User: The target is the DNA/RNA-binding protein Alba-like domain-containing protein from Nematocida ausubeli, possibly just one domain of it.

Target sequence: MKSTSYWLLQSILEEIAGDKKSLFAFGASIGTKIAEEMALKALPEETVSLVCYTSQVLDEYFECTLQTAQENGEVHIRINEELPADRLADKAEIIAGIITAVVGRVQNKRVRAKTYGAQAKIVVTE

Starting minibinder, 63 residues: PEWLQIQMFVALAQHGGEISDETFRRFLEEFRDLSEEEIRELFSRFDSPEAREYYERVIEALR

Here is the predicted structure of the unmutated complex.
Amino acid sequence: MKSTSYWLLQSILEEIAGDKKSLFAFGASIGTKIAEEMALKALPEETVSLVCYTSQVLDEYFECTLQTAQENGEVHIRINEELPADRLADKAEIIAGIITAVVGRVQNKRVRAKTYGAQAKIVVTE
Amino acid sequence: PEWLQIQMFVALAQHGGEISDETFRRFLEEFRDLSEEEIRELFSRFDSPEAREYYERVIEALR
């Protein structure tokens, strides 16, 4: 069975469905708090490694079945869940917000986290 | 974890508009087995108007 955080996230997707700015801002808000908890431990110093690690943390919290790949200094993150395409696109926007906030909080850097909703994918570049 | 769920509610209140009763009841289930003191301790880590409002709604609903 999916965790409580998974089901709460599904409810939130219904509340702010399709609103990319609100979805990203929601993600950034929770990402700041997630980053504070992550920082209680030693974290990767390299941005690519931090993004990959963040994806693992999000899998643990939200059971969202994230698959990551590194290509040409970029991190490609795909949501591999059986959900409607619009739900996946919205979740991708939240994840982009989380990753942006984590990198910003931990490393004082800005990364570009671009979403490709039709592919349920996020591409993160420095 | 309860801190993440509190932050999710706070973030939803800040960016998602008005929160439905159904969504609030789902969040409330996370506190049903906690004492009022435990709930206060969890919320003490949050310093925002939305968190204070949420705390008061949780306490009222559990009485």

How does this design sit?

Model: All the structures and outcomes here are model predictions, not experimental measurements. The binder lays its first helix across a helical face of the target. Binder W3 and L4 cover target I34 and Y61, while binder M8 nestles among target L8, L9, I12, F26 and F62. The second helix adds F27 against target L8, and hydrogen bonds to target T4, S11 and E15. This design is our first template, the best so far, against which each step is judged.

User: Does Q14M confer improved recognition of the target?

Model: No, predicted recognition worsens sharply. Binder Q14, on the first helix, only grazes target S29, and with methionine the model cannot place the binder reliably. Losing a polar amide beside a serine may matter, but so faint a contact doesn't explain so large a drop.

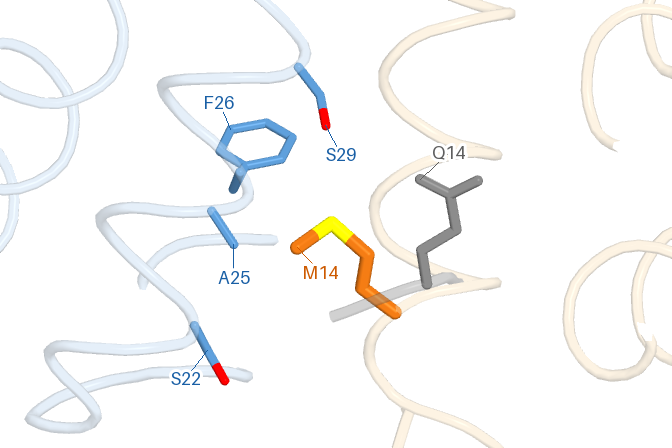
Q14M near target S22, A25, F26 and S29, with the old side chain gray, the new one orange and target residues blue. Throughout, dashed lines are the polar contacts of just the one model drawn; a bond that most other predictions lack is treated as absent in the text.

User: For A11R+E30M, which way does binding move?

Model: Downward: predicted binding deteriorates, and the pose becomes uncertain. In the template, binder A11 rests on target F26, and binder E30 hydrogen-bonds to target T4. Arginine may be too bulky for the alanine's place, and methionine cannot keep that bond. Either swap could be responsible.

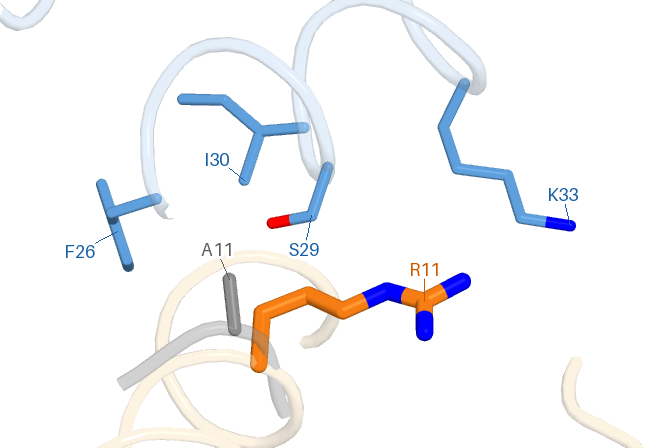
A11R beside target F26, S29, I30 and K33.

User: Assess whether L12Y damages binding.

Model: It doesn't; predicted binding is stable. Binder L12, on the first helix, touches target I12 and E15. Tyrosine keeps both, reaches target I16 and F26, and hydrogen-bonds to E15. Elsewhere, binder F9 meets target L8, but binder H15 loses its backbone bond to target S22. Gains and losses may cancel, and the template stays.

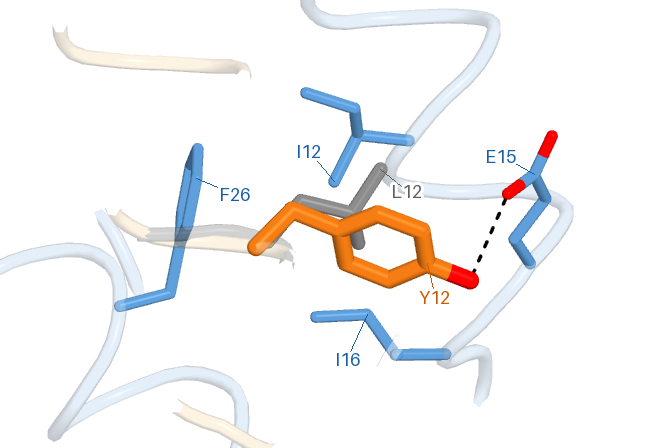
L12Y among target I12, E15, I16 and F26.

User: Claim: the L4G variant and the template bind about equally. True or false?

Model: False; the variant is predicted to bind far worse. Binder L4 fills a hydrophobic patch of target I34, Y61 and F62, whereas the glycine variant finds no dependable pose. Removing the side chain probably leaves that patch uncovered, and glycine's flexibility may also fray the start of the helix.

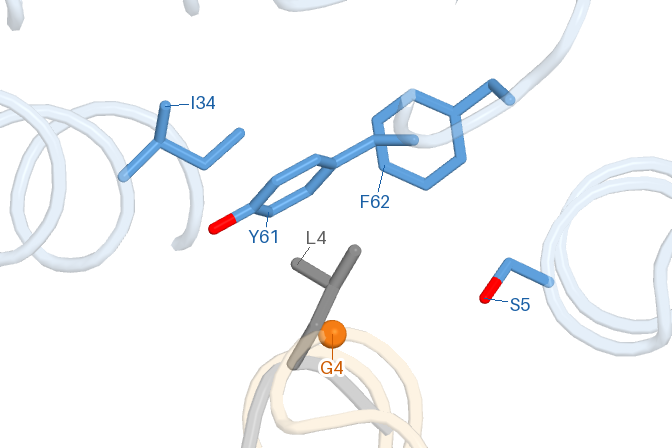
L4G near target S5, I34, Y61 and F62.

User: Would W3K+F27L tighten or loosen the grip?

Model: Loosen it greatly, in the prediction, with no clear placement left. Binder W3 spreads across target K33, I34, E37 and Y61, and binder F27 leans on target L8. Lysine lacks tryptophan's broad face and puts a positive charge near target K33, while leucine offers less surface than phenylalanine. With both rings gone together, their shares can't be separated.

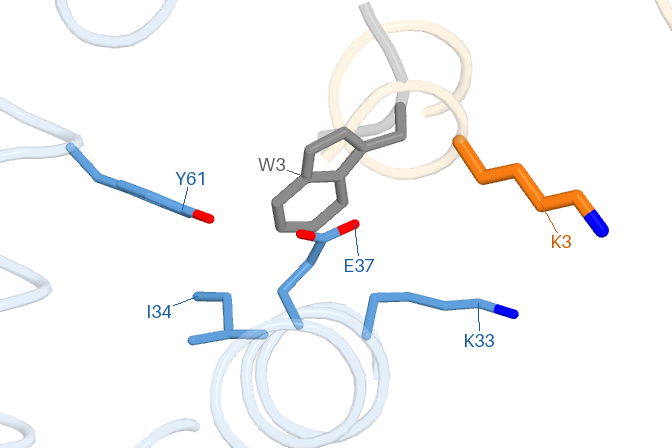
W3K beside target K33, I34, E37 and Y61.

User: Is recognition improved by L4F+Q5K?

Model: No, it is expected to worsen. The template's L4 contacts target I34, Y61 and F62, and its Q5 touches target L8, but the variant has no trustworthy pose to compare. Phenylalanine may crowd a space that fits leucine, or lysine's charge may sit poorly by target L8.

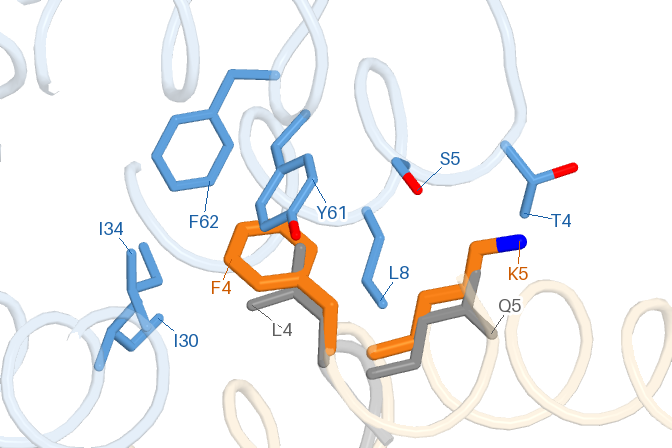
L4F+Q5K with target T4, S5, L8, I34, Y61 and F62.

User: Indicate the direction of any change with A11P+T23E.

Model: Steeply downward, by prediction, and the model no longer settles on a pose. Binder A11 meets target F26 from mid-helix, where proline would disrupt backbone hydrogen bonding. Binder T23, on the second helix, bonds to target E15, which a glutamate would tend to repel. Both are plausible causes.

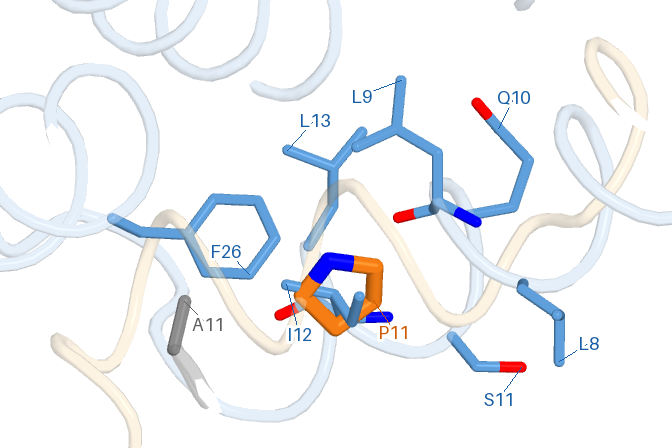
A11P laid onto the earlier design's pose, with target L8, L9, I12 and F26.

User: Does Q7E damage binding?

Model: It doesn't; computed binding holds about level. Binder Q7, on the first helix, hydrogen-bonds to target S29, including its backbone, and touches target I30 and K33. Glutamate keeps only K33, and binder F46 loses contact with that lysine. Charge attraction may compensate, or the S29 bonds may be worth little. The template is unchanged.

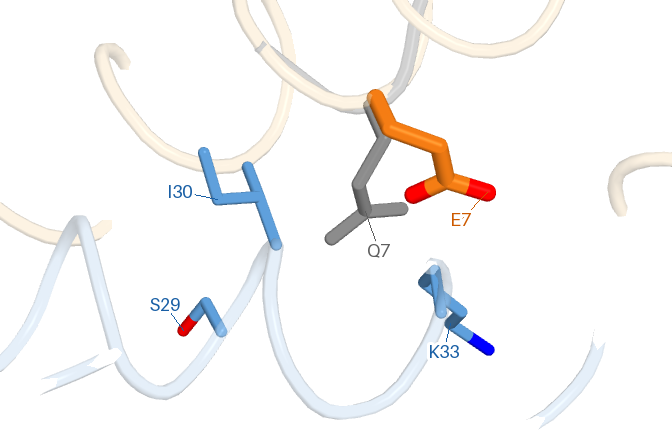
Q7E beside target S29, I30 and K33.

User: True or false: L4Q+F27A binds about as well as the template.

Model: False; its predicted binding is much worse, with no reliable pose. Glutamine brings a polar group to where binder L4 meets target I34, Y61 and F62, and alanine probably cannot reach target L8 as binder F27 does. Nonpolar packing seems to suffer on both helices, though neither swap is isolated here.

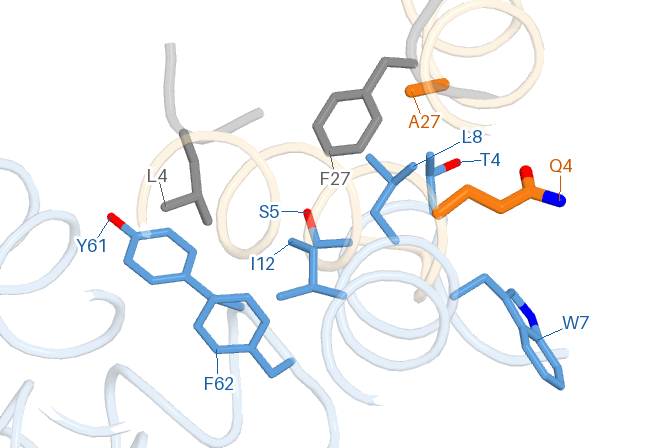
L4Q+F27A laid onto the earlier design's pose, with target T4, W7, L8, Y61 and F62.

User: Would Q5N+A11S make the grip tighter or looser?

Model: Tighter, the model predicts. Binder N5 keeps the glutamine's contact with target L8 and adds a hydrogen bond to target S5. Binder S11 stays against target F26, as alanine does, and its hydroxyl bonds to target S29. Binder Q7 gives up its S29 bonds, while binder M8 gains target S5 and I30, and binder F9 gains target L8. Short polar side chains seem to reach the target's serines while allowing close packing. Neither swap earns the credit alone, and both enter the template.

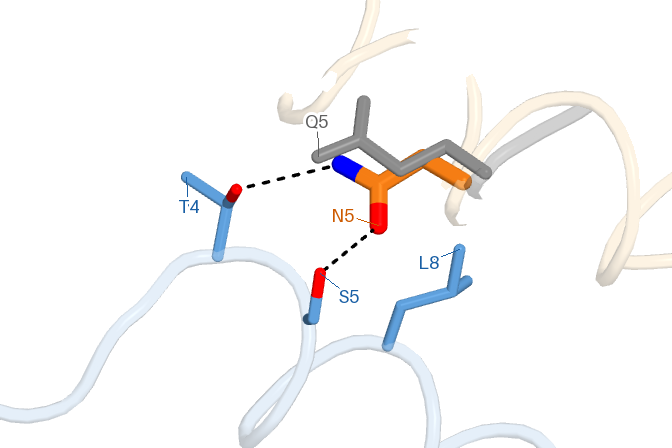
Q5N beside target T4, S5 and L8.

User: On that template, does L12Y+I19V improve recognition?

Model: No, modelled recognition worsens. Tyrosine again extends binder position 12 from target I12 and E15 to I16 and F26, with a hydrogen bond to E15. Binder I19, in a loop, skims target L8, and valine skims target E15 instead. These contacts don't account for the decline. L12Y alone is neutral on the starting design, so the valine or the changed template may matter.

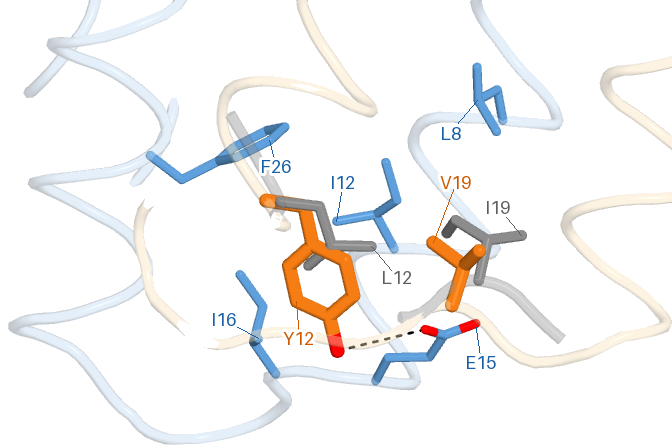
L12Y+I19V with target L8, I12, E15, I16 and F26.

User: In which direction does H15V shift binding?

Model: Upward: predicted binding improves. Binder H15, on the first helix, lies against target A25 and F26, and valine keeps both contacts. A compact nonpolar side chain probably matches that methyl group and aromatic ring better than polar histidine does. Neighboring binder Q14 also gains a hydrogen bond to target S29. H15V joins Q5N+A11S in the template.

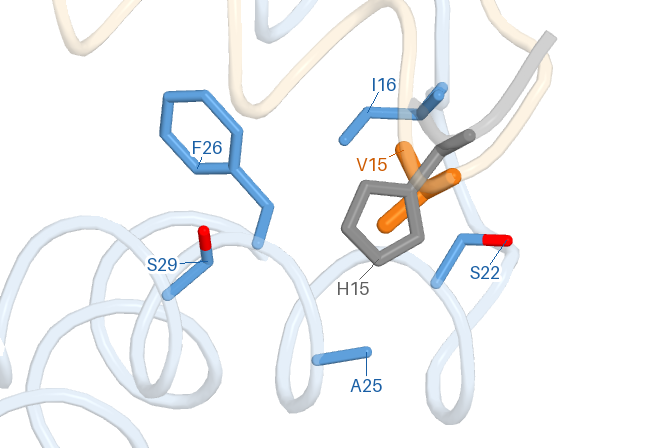
H15V near target I16, S22, A25, F26 and S29.

User: Assess whether F27H harms binding.

Model: It does; predicted binding suffers badly. Binder F27 now covers target T4, W7 and L8, but with histidine the placement becomes uncertain. This swap comes alone, so it shows the position's sensitivity. A smaller, polar ring seems a poor substitute on this largely hydrophobic surface, consistent with the losses in the pairs containing F27L and F27A.

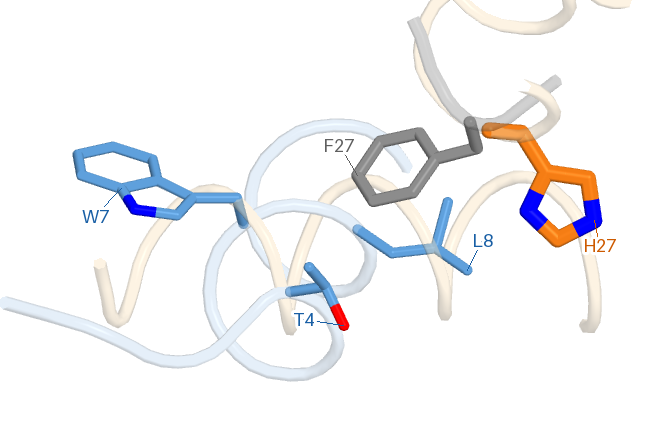
F27H laid onto the earlier design's pose, beside target T4, W7 and L8.

User: Claim: L4I+L12Y and the template bind about equally. Is that true?

Model: It is false; the variant is predicted to bind worse. Isoleucine keeps binder L4's partners, target I34, Y61 and F62. Tyrosine keeps binder L12's, and adds target I16 and a bond to E15. Despite small gains near target T4 and S5, binder N5 loses a hydrogen bond the template makes to target T4, and binder M8 leaves target I12. The pair may shift the helix out of its favored seat.

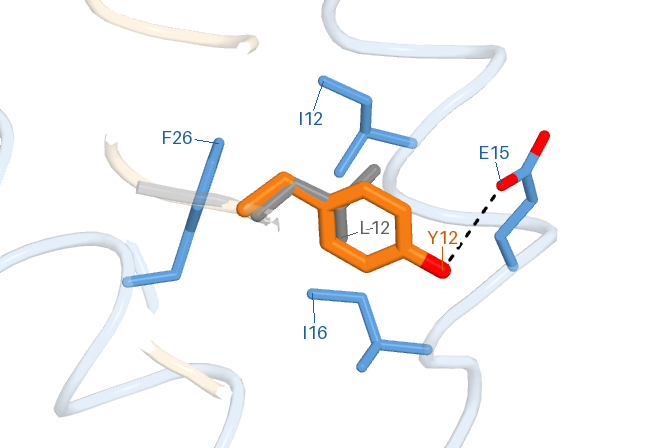
L12Y among target I12, E15, I16 and F26.

User: With V15 in place, would L12Y+I19V tighten or loosen the grip?

Model: Loosen it, according to the model. Tyrosine makes the same additions at target I16 and E15, and binder position 19 only brushes E15 with either residue. Binder S20 gains a backbone bond to target E15, and binder E30 adds packing against target T4. However, binder N5's bond and F27's contact with T4 disappear, as does M8's contact with target I12. Gains around E15 apparently don't repay those losses.

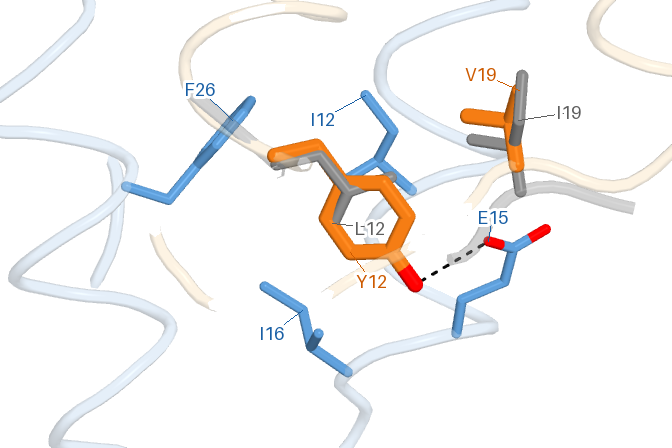
L12Y+I19V beside target I12, E15, I16 and F26.

User: Does M8L+R26K give better recognition?

Model: No, computed recognition declines. Binder M8 reaches target S5, L8, L9, I12, F26 and F62. Leucine picks up target I30 but drops S5, L9 and I12. Binder R26 hardly meets target W7, and lysine has no lasting partner. Binder L4, N5 and Q7 also lose their links to target I34, T4 and I30, respectively. Methionine's long, flexible chain probably fills this hollow better, although R26K could contribute.

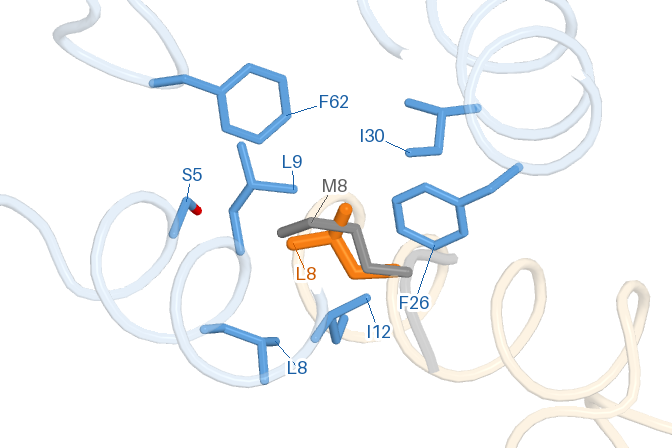
M8L among target S5, L8, L9, I12, F26, I30 and F62.

User: Which way does binding go with L4I+I19V?

Model: Downward, in the prediction. Isoleucine again retains target I34, Y61 and F62, while valine loses binder I19's faint touch on target E15. Binder N5 rests on target S5 and binder E30 on target T4, but N5's bond to T4 goes, and binder F27 leaves target T4 and W7. Isoleucine branches closer to the backbone than leucine and may tilt the helix, or valine may alter the loop.

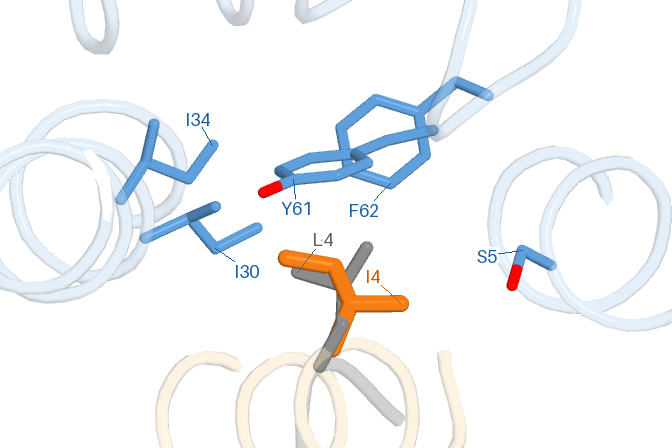
L4I near target S5, I30, I34, Y61 and F62.

User: Which design comes out best overall?

Model: The template carrying Q5N+A11S+H15V. It is predicted to bind far better than the start, and its interface is modelled with confidence.

Final sequence: PEWLNIQMFVSLAQVGGEISDETFRRFLEEFRDLSEEEIRELFSRFDSPEAREYYERVIEALR

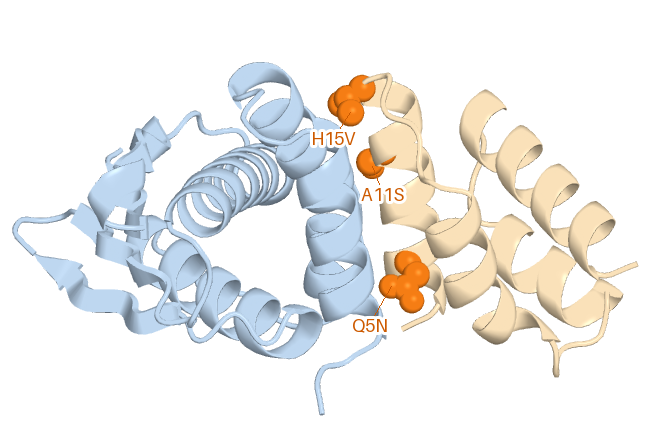
The final complex, with the target pale blue, the binder pale orange and the side chains that differ from the start as orange spheres.

User: What does this target want from a binder?

Model: The predictions favor a hydrophobic core with close-fitting polar contacts around it. Binder W3 and L4 cover the patch at target I34 and Y61, flexible M8 fills the hollow between target L8 and F26, and F27 covers target W7 and L8. Single swaps support the importance of L4 and F27, while the evidence for W3 and M8 comes from pairs.

Around that core, they favor small, nonpolar V15 against target A25 and F26, short polar N5 and S11 together, facing target S5 and S29, and polar Q14, also by S29. Position 7 tolerates glutamate on the starting design.

They argue against glycine at binder position 4, methionine at 14 and histidine at 27. Paired swaps also suggest avoiding bulk or proline at 11, an acid at 23 facing target E15, and even conservative replacements at 4, 8 and 19. Tyrosine at 12 adds contacts but never improves predicted binding, so a larger footprint is worth having only if the rest of the interface stays seated.